The target is a bacterial type II toxin-antitoxin system mRNA interferase toxin of the RelE/StbE family.

Target sequence: MIYSVKFTHQAEEDIVRLDKPIAQHVSNKIDWLSQSIEYITPFPFGDKYKGKYKLRVGDWRVIYSFEHTTQIITVYAVRHRSEVYKI

Starting antibody Fv, numbered sequentially along each chain: VH: EVQLVESGGGLVQPGGSLRLSCAASGFTFDRGAIHWVRQAPGKGLEWVASILAYYDKPSYADSVKGRFTISADTSKNTAYLQMNSLRAEDTAVYYCARGNSSSESYYSWRSPMHYWGQGTLVTVSS VL: DIQMTQSPSSLSASVGDRVTITCRASQSINPRLAWYQQKPGKAPKLLIYSASTLQSGVPSRFSGSRSGTDFTLTISSLQPEDFATYYCQQNNDDWTFGQGTKVEIK

Backbone model:
């Protein structure tokens, strides 16, 4: 089933600041995730981001979590691959 | 209750300028877009400009780029459309519109237009 | 730039008829398509967003569907208050409207 997508304030800021083509690609991949999450094996982060997963979009990473019971995906950040571990 | 009230419409000569205002009440400006949409007499709807006020990120239809400037003053809960170099084809009712953030439409910069003002008429004529 | 081609431009129908209005996008817009109703002298009213989600307070006789880049608004049993002009709008990249469909009484 299609999950609802929620963005944290940080995730919205991250996406709004992307160049338009990149923002579109990221948004399209998040849409794909919302339609596919029940059928894929999410790629977990290590201990630093416990309980969160990453979605690869070219050189960018979407940091998210999901809850099957509510059918909500929460997007926490969108970061360049070179910056994803620098929190 | 959410309300949007446009003002500043009127008669102006070609080449002239006019500034429209959209005063919002019943909500504070959030991360959603504020839009201007126009409708020429007897014609369809045409998107003109939008702004993500929290991010100071405007966008414009090609027909108005370079001539119109959208802005917002979040302290006054008001958006503006500065229209310069007006042409006869800019004659229209100008609506202010905005989306509603909900759990089912978390793309705040891409939400549909849930709320609309009553419109303000701009006439560009010699 | 995403173009929205709406058809028909007008139609005549009787109360109780099933009415179908179609919008075609020039490229993929995913489900980011809204439908609006506008009556003369009034501002537009949102009916449907995300292609098929009914806005709160809109009668259930209105429905939306999607097949690829083709989007359809259906009124299952037309009522007297449904005679109006209908617009589709994509909100995937900027906010582009279709040209409108006027639904008139037969």
């Amino acid at each position: 089933m299609i999950y609802s997508v929620k963005f944290t304030h940080q995730a919205e800021e991250d996406i709004v600041r992307l160049d338009k083509p990149i923002a579109q690609h990221v948004s399209n991949k998040i849409d794909w995730l919302s339609q596919s999450i029940e059928y894929i094996t999410p790629f977990p982060f290590g201990d630093k981001y416990k309980g969160k997963y990453k979605l690869r979009v070219g050189d960018w990473r979407v940091i998210y979590s999901f809850e099957h019971t509510t059918q909500i995906i929460t997007v926490y950040a969108v970061r360049h691959r070179s910056e994803v571990y620098k929190i | 209750e959410v309300q949007l009230v446009e003002s500043g419409g009127g008669l102006v000569q070609p080449g002239g300028s006019l500034r429209l205002s959209c005063a919002a009440s019943g909500f504070t400006f959030d991360r959603g877009a504020i839009h201007w949409v126009r409708q020429a007499p007897g014609k369809g709807l045409e998107w003109v400009a939008s702004i993500l006020a929290y991010y100071d990120k405007p966008s414009y239809a090609d027909s108005v780029k370079g001539r119109f400037t959208i802005s917002a003053d979040t302290s006054k809960n008001t958006a503006y459309l500065q229209m310069n170099s007006l042409r006869a084809e800019d004659t229209a009712v100008y609506y202010c519109a905005r989306g509603n953030s909900s759990s089912e439409s978390y793309y705040s910069w891409r939400s549909p237009m849930h709320y609309w003002g009553q419109g303000t008429l701009v006439t560009v004529s010699s | 730039d995403i173009q929205m081609t709406q058809s028909p431009s007008s139609l005549s129908a009787s109360v109780g008829d099933r009415v179908t209005i179609t919008c075609r996008a020039s490229q993929s817009i995913n489900p980011r398509l809204a439908w609006y109703q506008q009556k003369p002298g009034k501002a537009p009213k949102l009916l449907i967003y995300s292609a098929s989600t009914l806005q709160s307070g809109v009668p259930s006789r209105f429905s939306g569907s999607r097949s690829g880049t083709d989007f359809t608004l259906t009124i299952s049993s037309l009522q007297p208050e449904d005679f109006a002009t209908y617009y589709c709008q994509q909100n995937n990249d900027d906010w582009t409207f279709g040209q409108g469909t006027k639904v008139e009484i037969k």

All structures and outcomes described here are computed predictions, and none has been measured experimentally.

After VH Tyr55→Phe and VH Ser108→Tyr, the binder is predicted to bind more loosely. In the starting template, Tyr55 in CDR-H2 and Ser108 in CDR-H3 both hydrogen-bond to Glu12 on a target helix. The mutant removes one hydroxyl and displaces the other on a bulky ring, which may leave that carboxylate short of partners. It cannot be placed reliably on the target, and neither substitution is kept.

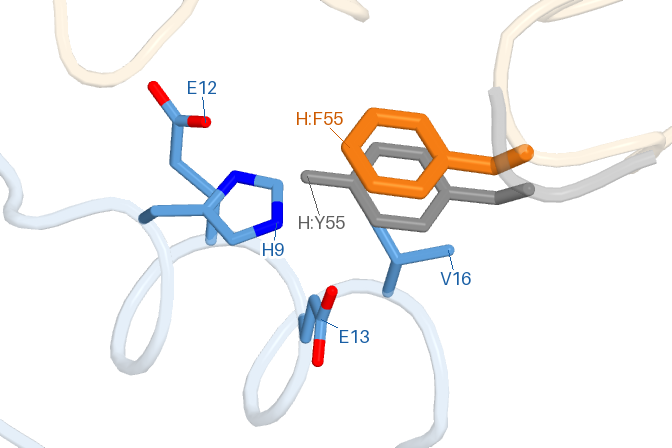
VH Tyr55→Phe near target Glu12, Glu13 and Val16, with the old side chain in gray, the new one in orange and target residues in blue. The close-ups each come from a single predicted structure, whose polar contacts are dashed; the text goes by what most predictions agree on, which may be fewer bonds.

The mutant carrying VH Arg31→Val and VH Lys57→Pro is predicted to bind far more loosely than the template. Arg31 in CDR-H1 forms a salt bridge with target Glu12 and a hydrogen bond to target His9, while Lys57 in CDR-H2 bonds to the backbone of target Val16. Neither replacement can donate such bonds, a plausible cause, although the mutant's position is uncertain. The template stands.

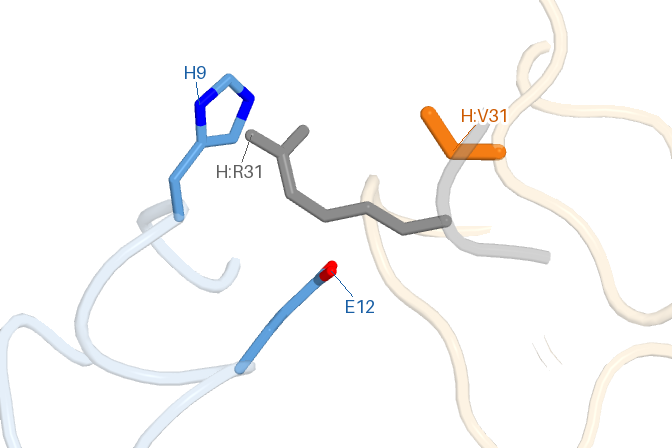
VH Arg31→Val, laid onto the template's pose, beside target His9 and Glu12.

Predicted binding, given VH Tyr107→Arg, drops. This CDR-H3 tyrosine rests on target Phe7 and hydrogen-bonds to target Asp31. Arginine could in principle pair with the aspartate, but no dependable pose emerges, perhaps because a long, charged side chain is poorly accommodated beside Phe7. The tyrosine stays.

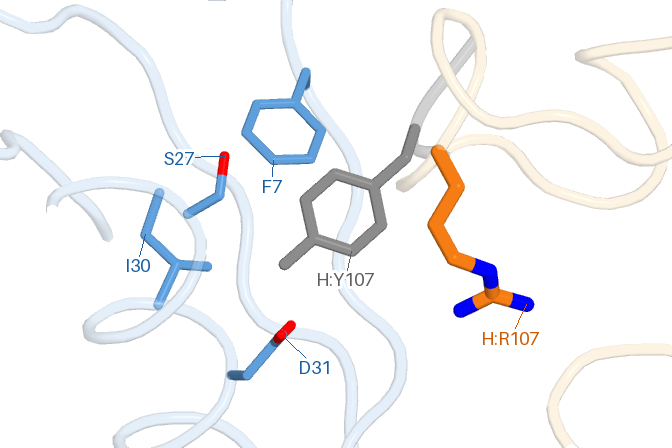
VH Tyr107→Arg, laid onto the template's pose, near target Phe7 and Asp31.

The model indicates that VH Tyr55→Met with VH Tyr107→Leu weakens the interface. Both replacements remain hydrophobic but give up the rings and the hydrogen bonds to target Glu12 and Asp31. The binding geometry is unresolved and the two effects cannot be separated, so the pair is set aside without blaming either.

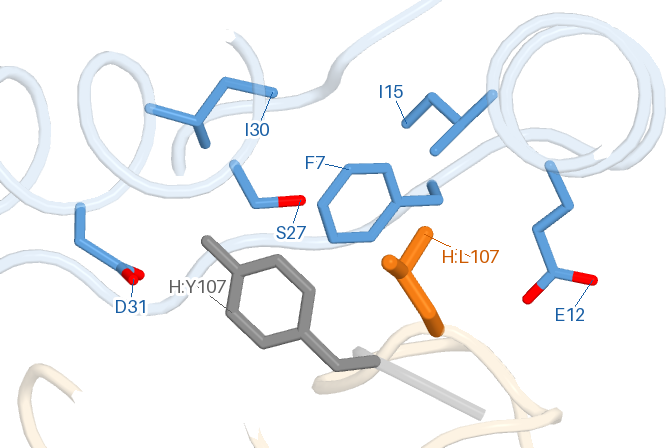
VH Tyr107→Leu among target Phe7, Ile15, Ile30 and Asp31.

With VH Tyr55→Phe alone, the binder is expected to bind more loosely. Phenylalanine retains the ring that lies against target Glu12, Glu13 and Val16 and lacks only the hydroxyl. Although its pose is uncertain, this suggests that the bond to Glu12 matters in the starting template, which is retained.

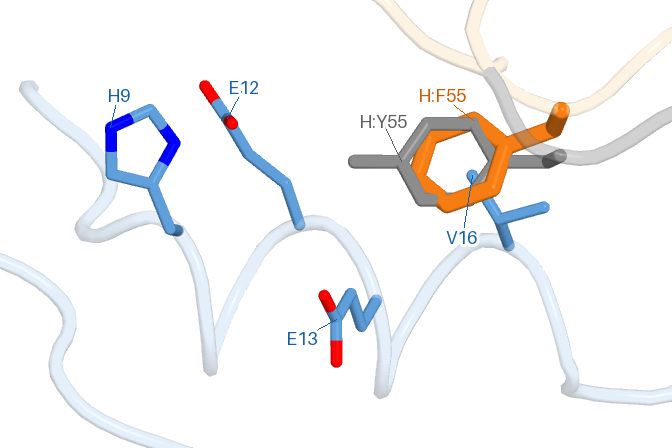
VH Tyr55→Phe beside target His9, Glu12, Glu13 and Val16.

The VL Pro31→Phe mutant is expected to bind more tightly than the template. The CDR-L1 proline makes no persistent contact, whereas phenylalanine reaches target Asp31 and lies against it. The larger side chain probably covers helix surface that was previously unused. This mutant becomes the template.

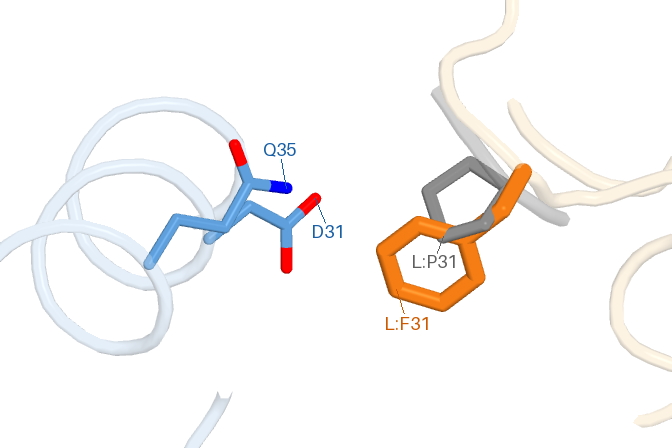
VL Pro31→Phe near target Asp31 and Gln35.

Modelled binding stays about level with VH Tyr107→Phe and VH Arg110→Lys. Residue 107, which in this template touches only target Phe7, now also meets target Ser27 and Ile30. Lys110 keeps the hydrogen bond to target Gln24 and adds one to Ser27, but loses arginine's salt bridge with target Asp31. Gains and losses may cancel, and the template is unchanged.

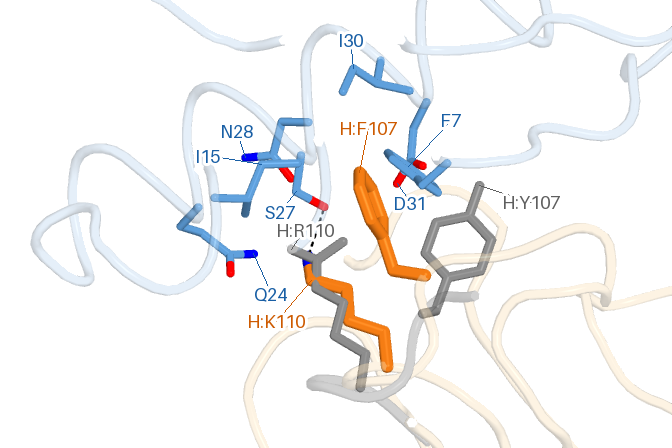
VH Tyr107→Phe and VH Arg110→Lys with target Phe7, Gln24, Ser27, Ile30 and Asp31.

According to the model, VL Asn92→Tyr strengthens the interface. This CDR-L3 position keeps its backbone hydrogen bond to target Gln24, and the tyrosine additionally packs against and hydrogen-bonds to target Asn28. A ring with a polar tip seems well suited to this polar stretch of helix. Nearby, VH Trp109 gains a bond to target Ser27, while VL Asn30 loses one to target Asp31. The substitution is carried forward.

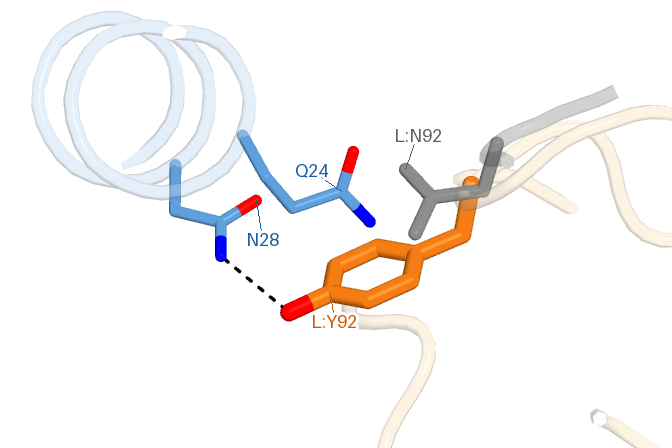
VL Asn92→Tyr beside target Gln24 and Asn28.

After VH Tyr54→Ala and VH Glu104→Ser, the binder is predicted to bind more tightly. Neither original residue touches the target consistently, nor does Ala54, and Ser104 only grazes Val5 and Lys6 on a target strand. VH Arg31 exchanges its bond to target His9 for one to the backbone of target Phe7, and VL Tyr92 loses its backbone bond to target Gln24. These contacts do not clearly explain the gain. Both substitutions enter the template.

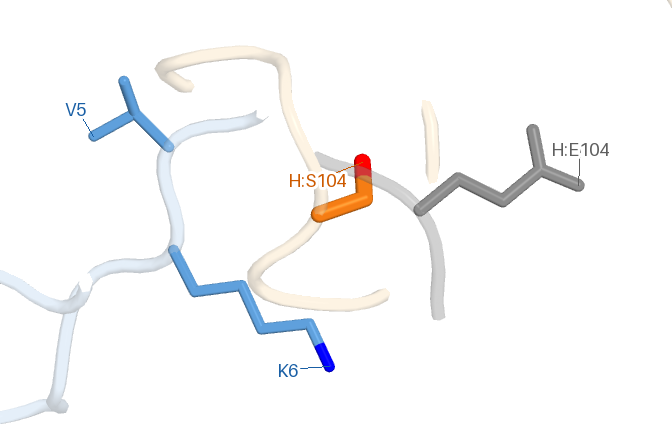
VH Glu104→Ser near target Val5 and Lys6, with the earlier binder laid onto the new pose.

The mutant with VH Trp109→Arg and VL Phe31→Arg is predicted to be a much weaker binder. Trp109 in CDR-H3 covers target Phe7, Glu12 and Ile15, and VL Phe31 now covers target Ile2, Asp31 and Gln35. Replacing both rings with charged side chains presumably disrupts this packing despite the acidic residues nearby. No reliable complex is obtained, and both aromatics stay.

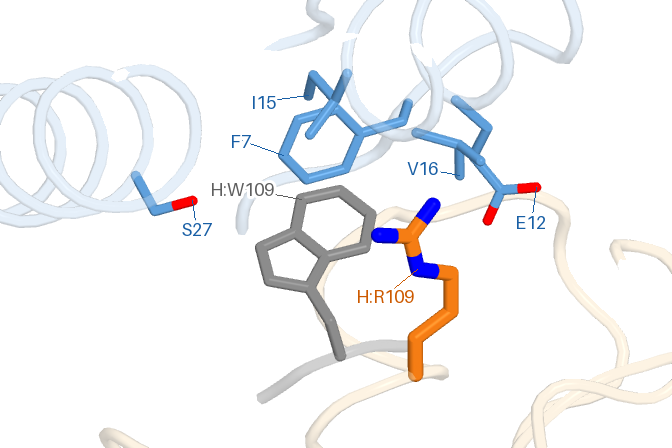
VH Trp109→Arg among target Phe7, Glu12, Ile15, Val16 and Ser27.

Computed binding rises with VH Tyr107→Asn and VH Ser108→Pro. Asn107 trades the tyrosine's packing and its bonds to target Asp31 for a hydrogen bond to target Ser27. Pro108 gives up serine's bond to target Glu12 but nestles against target Phe7, Glu12, Ile15 and Val16. The loop appears to reseat: VH Tyr106 now pairs backbone to backbone with target Val5 and bonds to Glu12, while VH Tyr55 and VH Lys57 lose their hydrogen bonds. The pair joins the template.

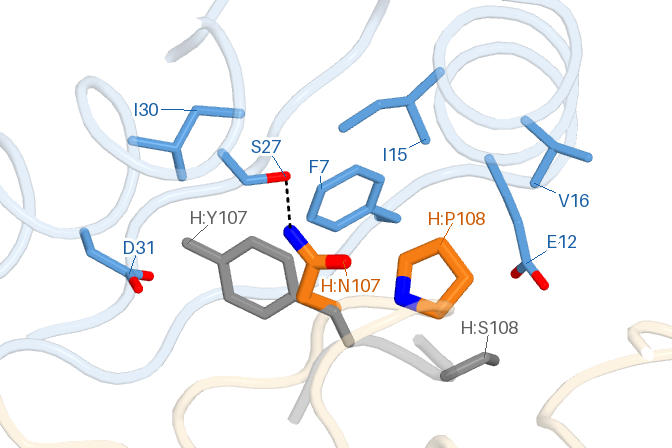
VH Tyr107→Asn and VH Ser108→Pro with target Phe7, Glu12, Ile15, Val16, Ser27 and Asp31.

The model finds that VH Pro108→Gly greatly weakens the interface. Glycine keeps none of the proline's contacts, and the backbone pairing of VH Tyr106 with target Val5 disappears. The return of the VH Tyr55 and Lys57 hydrogen bonds does not compensate. Proline therefore probably both fills a hydrophobic patch and holds the loop in shape, and it is retained.

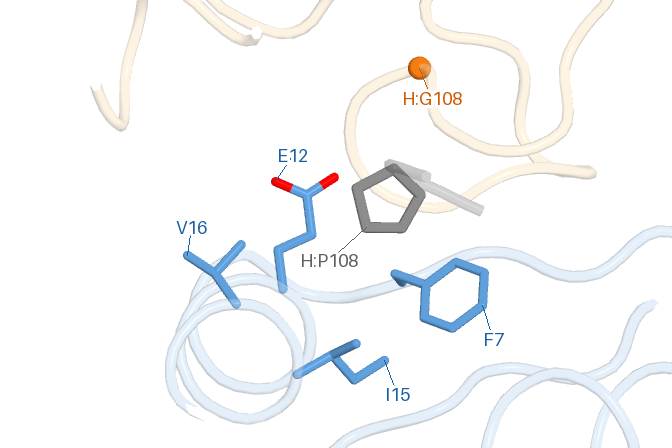
VH Pro108→Gly near target Phe7, Glu12, Ile15 and Val16.

After VH Asn107→Tyr and VL Phe31→Arg, the binder is expected to bind far more loosely. The restored tyrosine packs against target Phe7, Ile15 and Ser27, but asparagine's hydrogen bond is lost, as is the backbone pairing with target Val5. VL Arg31 touches only target Ile2 and forms no salt bridge with target Asp31. Either a displaced loop or the reduced VL packing could be responsible, and neither substitution is kept.

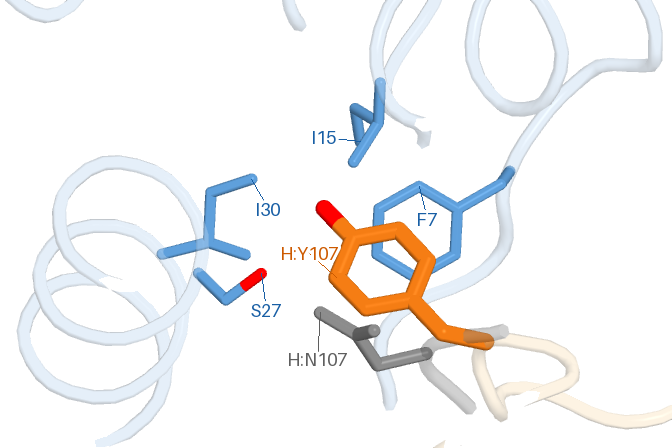
VH Asn107→Tyr among target Phe7, Ile15, Ser27 and Ile30.

The mutant combining VH Leu52→Phe and VH Ser105→Gly is predicted to bind more tightly than the template. Phe52 in CDR-H2 sits on target Val16, as leucine does. Where Ser105 merely brushes target residues Ile2 to Val5, Gly105 forms a backbone-to-backbone hydrogen bond with target Phe7, possibly because glycine lets the loop approach the strand more closely. VH Arg31 and Lys57 also recover their bonds to target His9 and Val16, respectively. Both substitutions are adopted, with their separate contributions unknown.

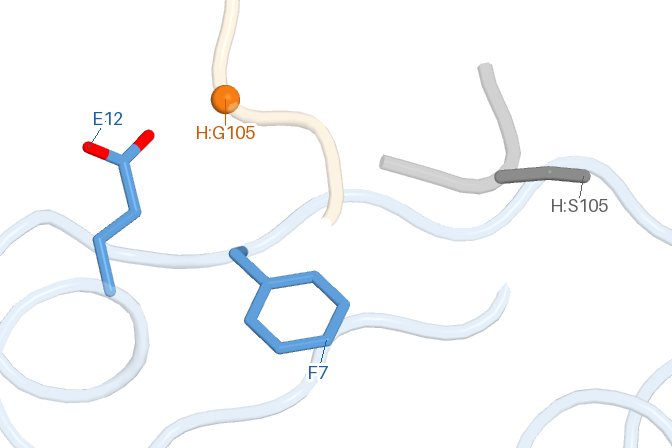
VH Ser105→Gly near target Phe7 and Glu12, with the earlier binder laid onto the new pose.

Predicted binding falls sharply with VH Tyr55→Lys and VL Phe31→Gln. Tyr55 here spans target Glu13, Val16 and Arg17, whereas lysine packs only on Val16 and brings its positive charge close to Arg17. VL Gln31 hydrogen-bonds to target Gln35 but loses all of phenylalanine's packing. Charge repulsion and lost contact area may both contribute, and the template is kept.

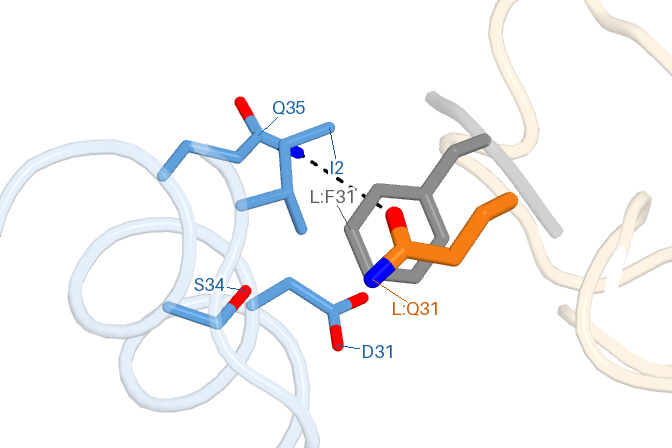
VL Phe31→Gln beside target Ile2, Asp31, Ser34 and Gln35.

The best design carries VH Leu52→Phe, Tyr54→Ala, Glu104→Ser, Ser105→Gly, Tyr107→Asn and Ser108→Pro, together with VL Pro31→Phe and Asn92→Tyr. Its interface is modelled with confidence, and it is predicted to bind far better than the starting Fv.

Final sequence: VH: EVQLVESGGGLVQPGGSLRLSCAASGFTFDRGAIHWVRQAPGKGLEWVASIFAAYDKPSYADSVKGRFTISADTSKNTAYLQMNSLRAEDTAVYYCARGNSSSSGYNPWRSPMHYWGQGTLVTVSS VL: DIQMTQSPSSLSASVGDRVTITCRASQSINFRLAWYQQKPGKAPKLLIYSASTLQSGVPSRFSGSRSGTDFTLTISSLQPEDFATYYCQQNYDDWTFGQGTKVEIK

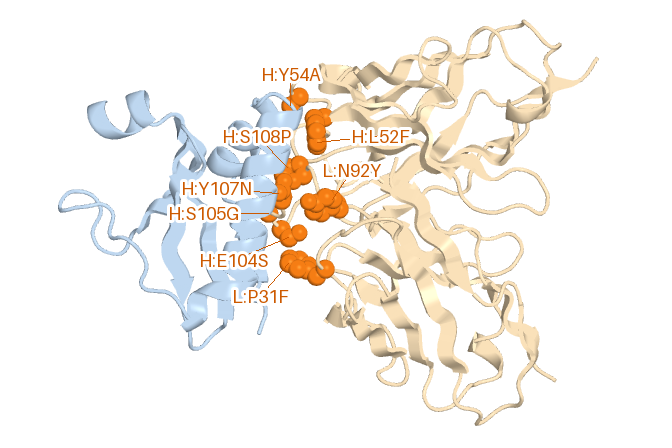
The whole final complex, with the target in pale blue, the binder in pale orange and the side chains that differ from the start as orange spheres.

For this target, the predictions favor close, nonpolar packing on the patch formed by its Phe7, Ile15 and Val16. Proline at VH 108 has the clearest support, flanked by Trp109, Phe52 and Tyr55. Small residues at VH 104, 105 and 107 accompany the gains, with Gly105 bonding to the target's strand and Asn107 to its Ser27, although each was introduced as part of a pair. Along the target helix bearing Asn28, Asp31 and Gln35, aromatic side chains are favored: phenylalanine at VL 31 and tyrosine at VL 92.

Complementary charges surround this packing. VH Arg31 pairs with target Glu12, VH Arg110 and VL Arg32 with target Asp31, and VL Asp93 and Asp94 with target Lys20, though none of these is tested alone. The predictions disfavor glycine at VH 108, arginine at VH 107 and, in the starting arrangement, removal of the VH Tyr55 hydroxyl. On the weaker evidence of paired substitutions, they also argue against stripping the hydrogen-bond donors from VH 31 and 57, placing a positive charge beside target Arg17, or exchanging the rings at VH 109 and VL 31 for charged or polar side chains.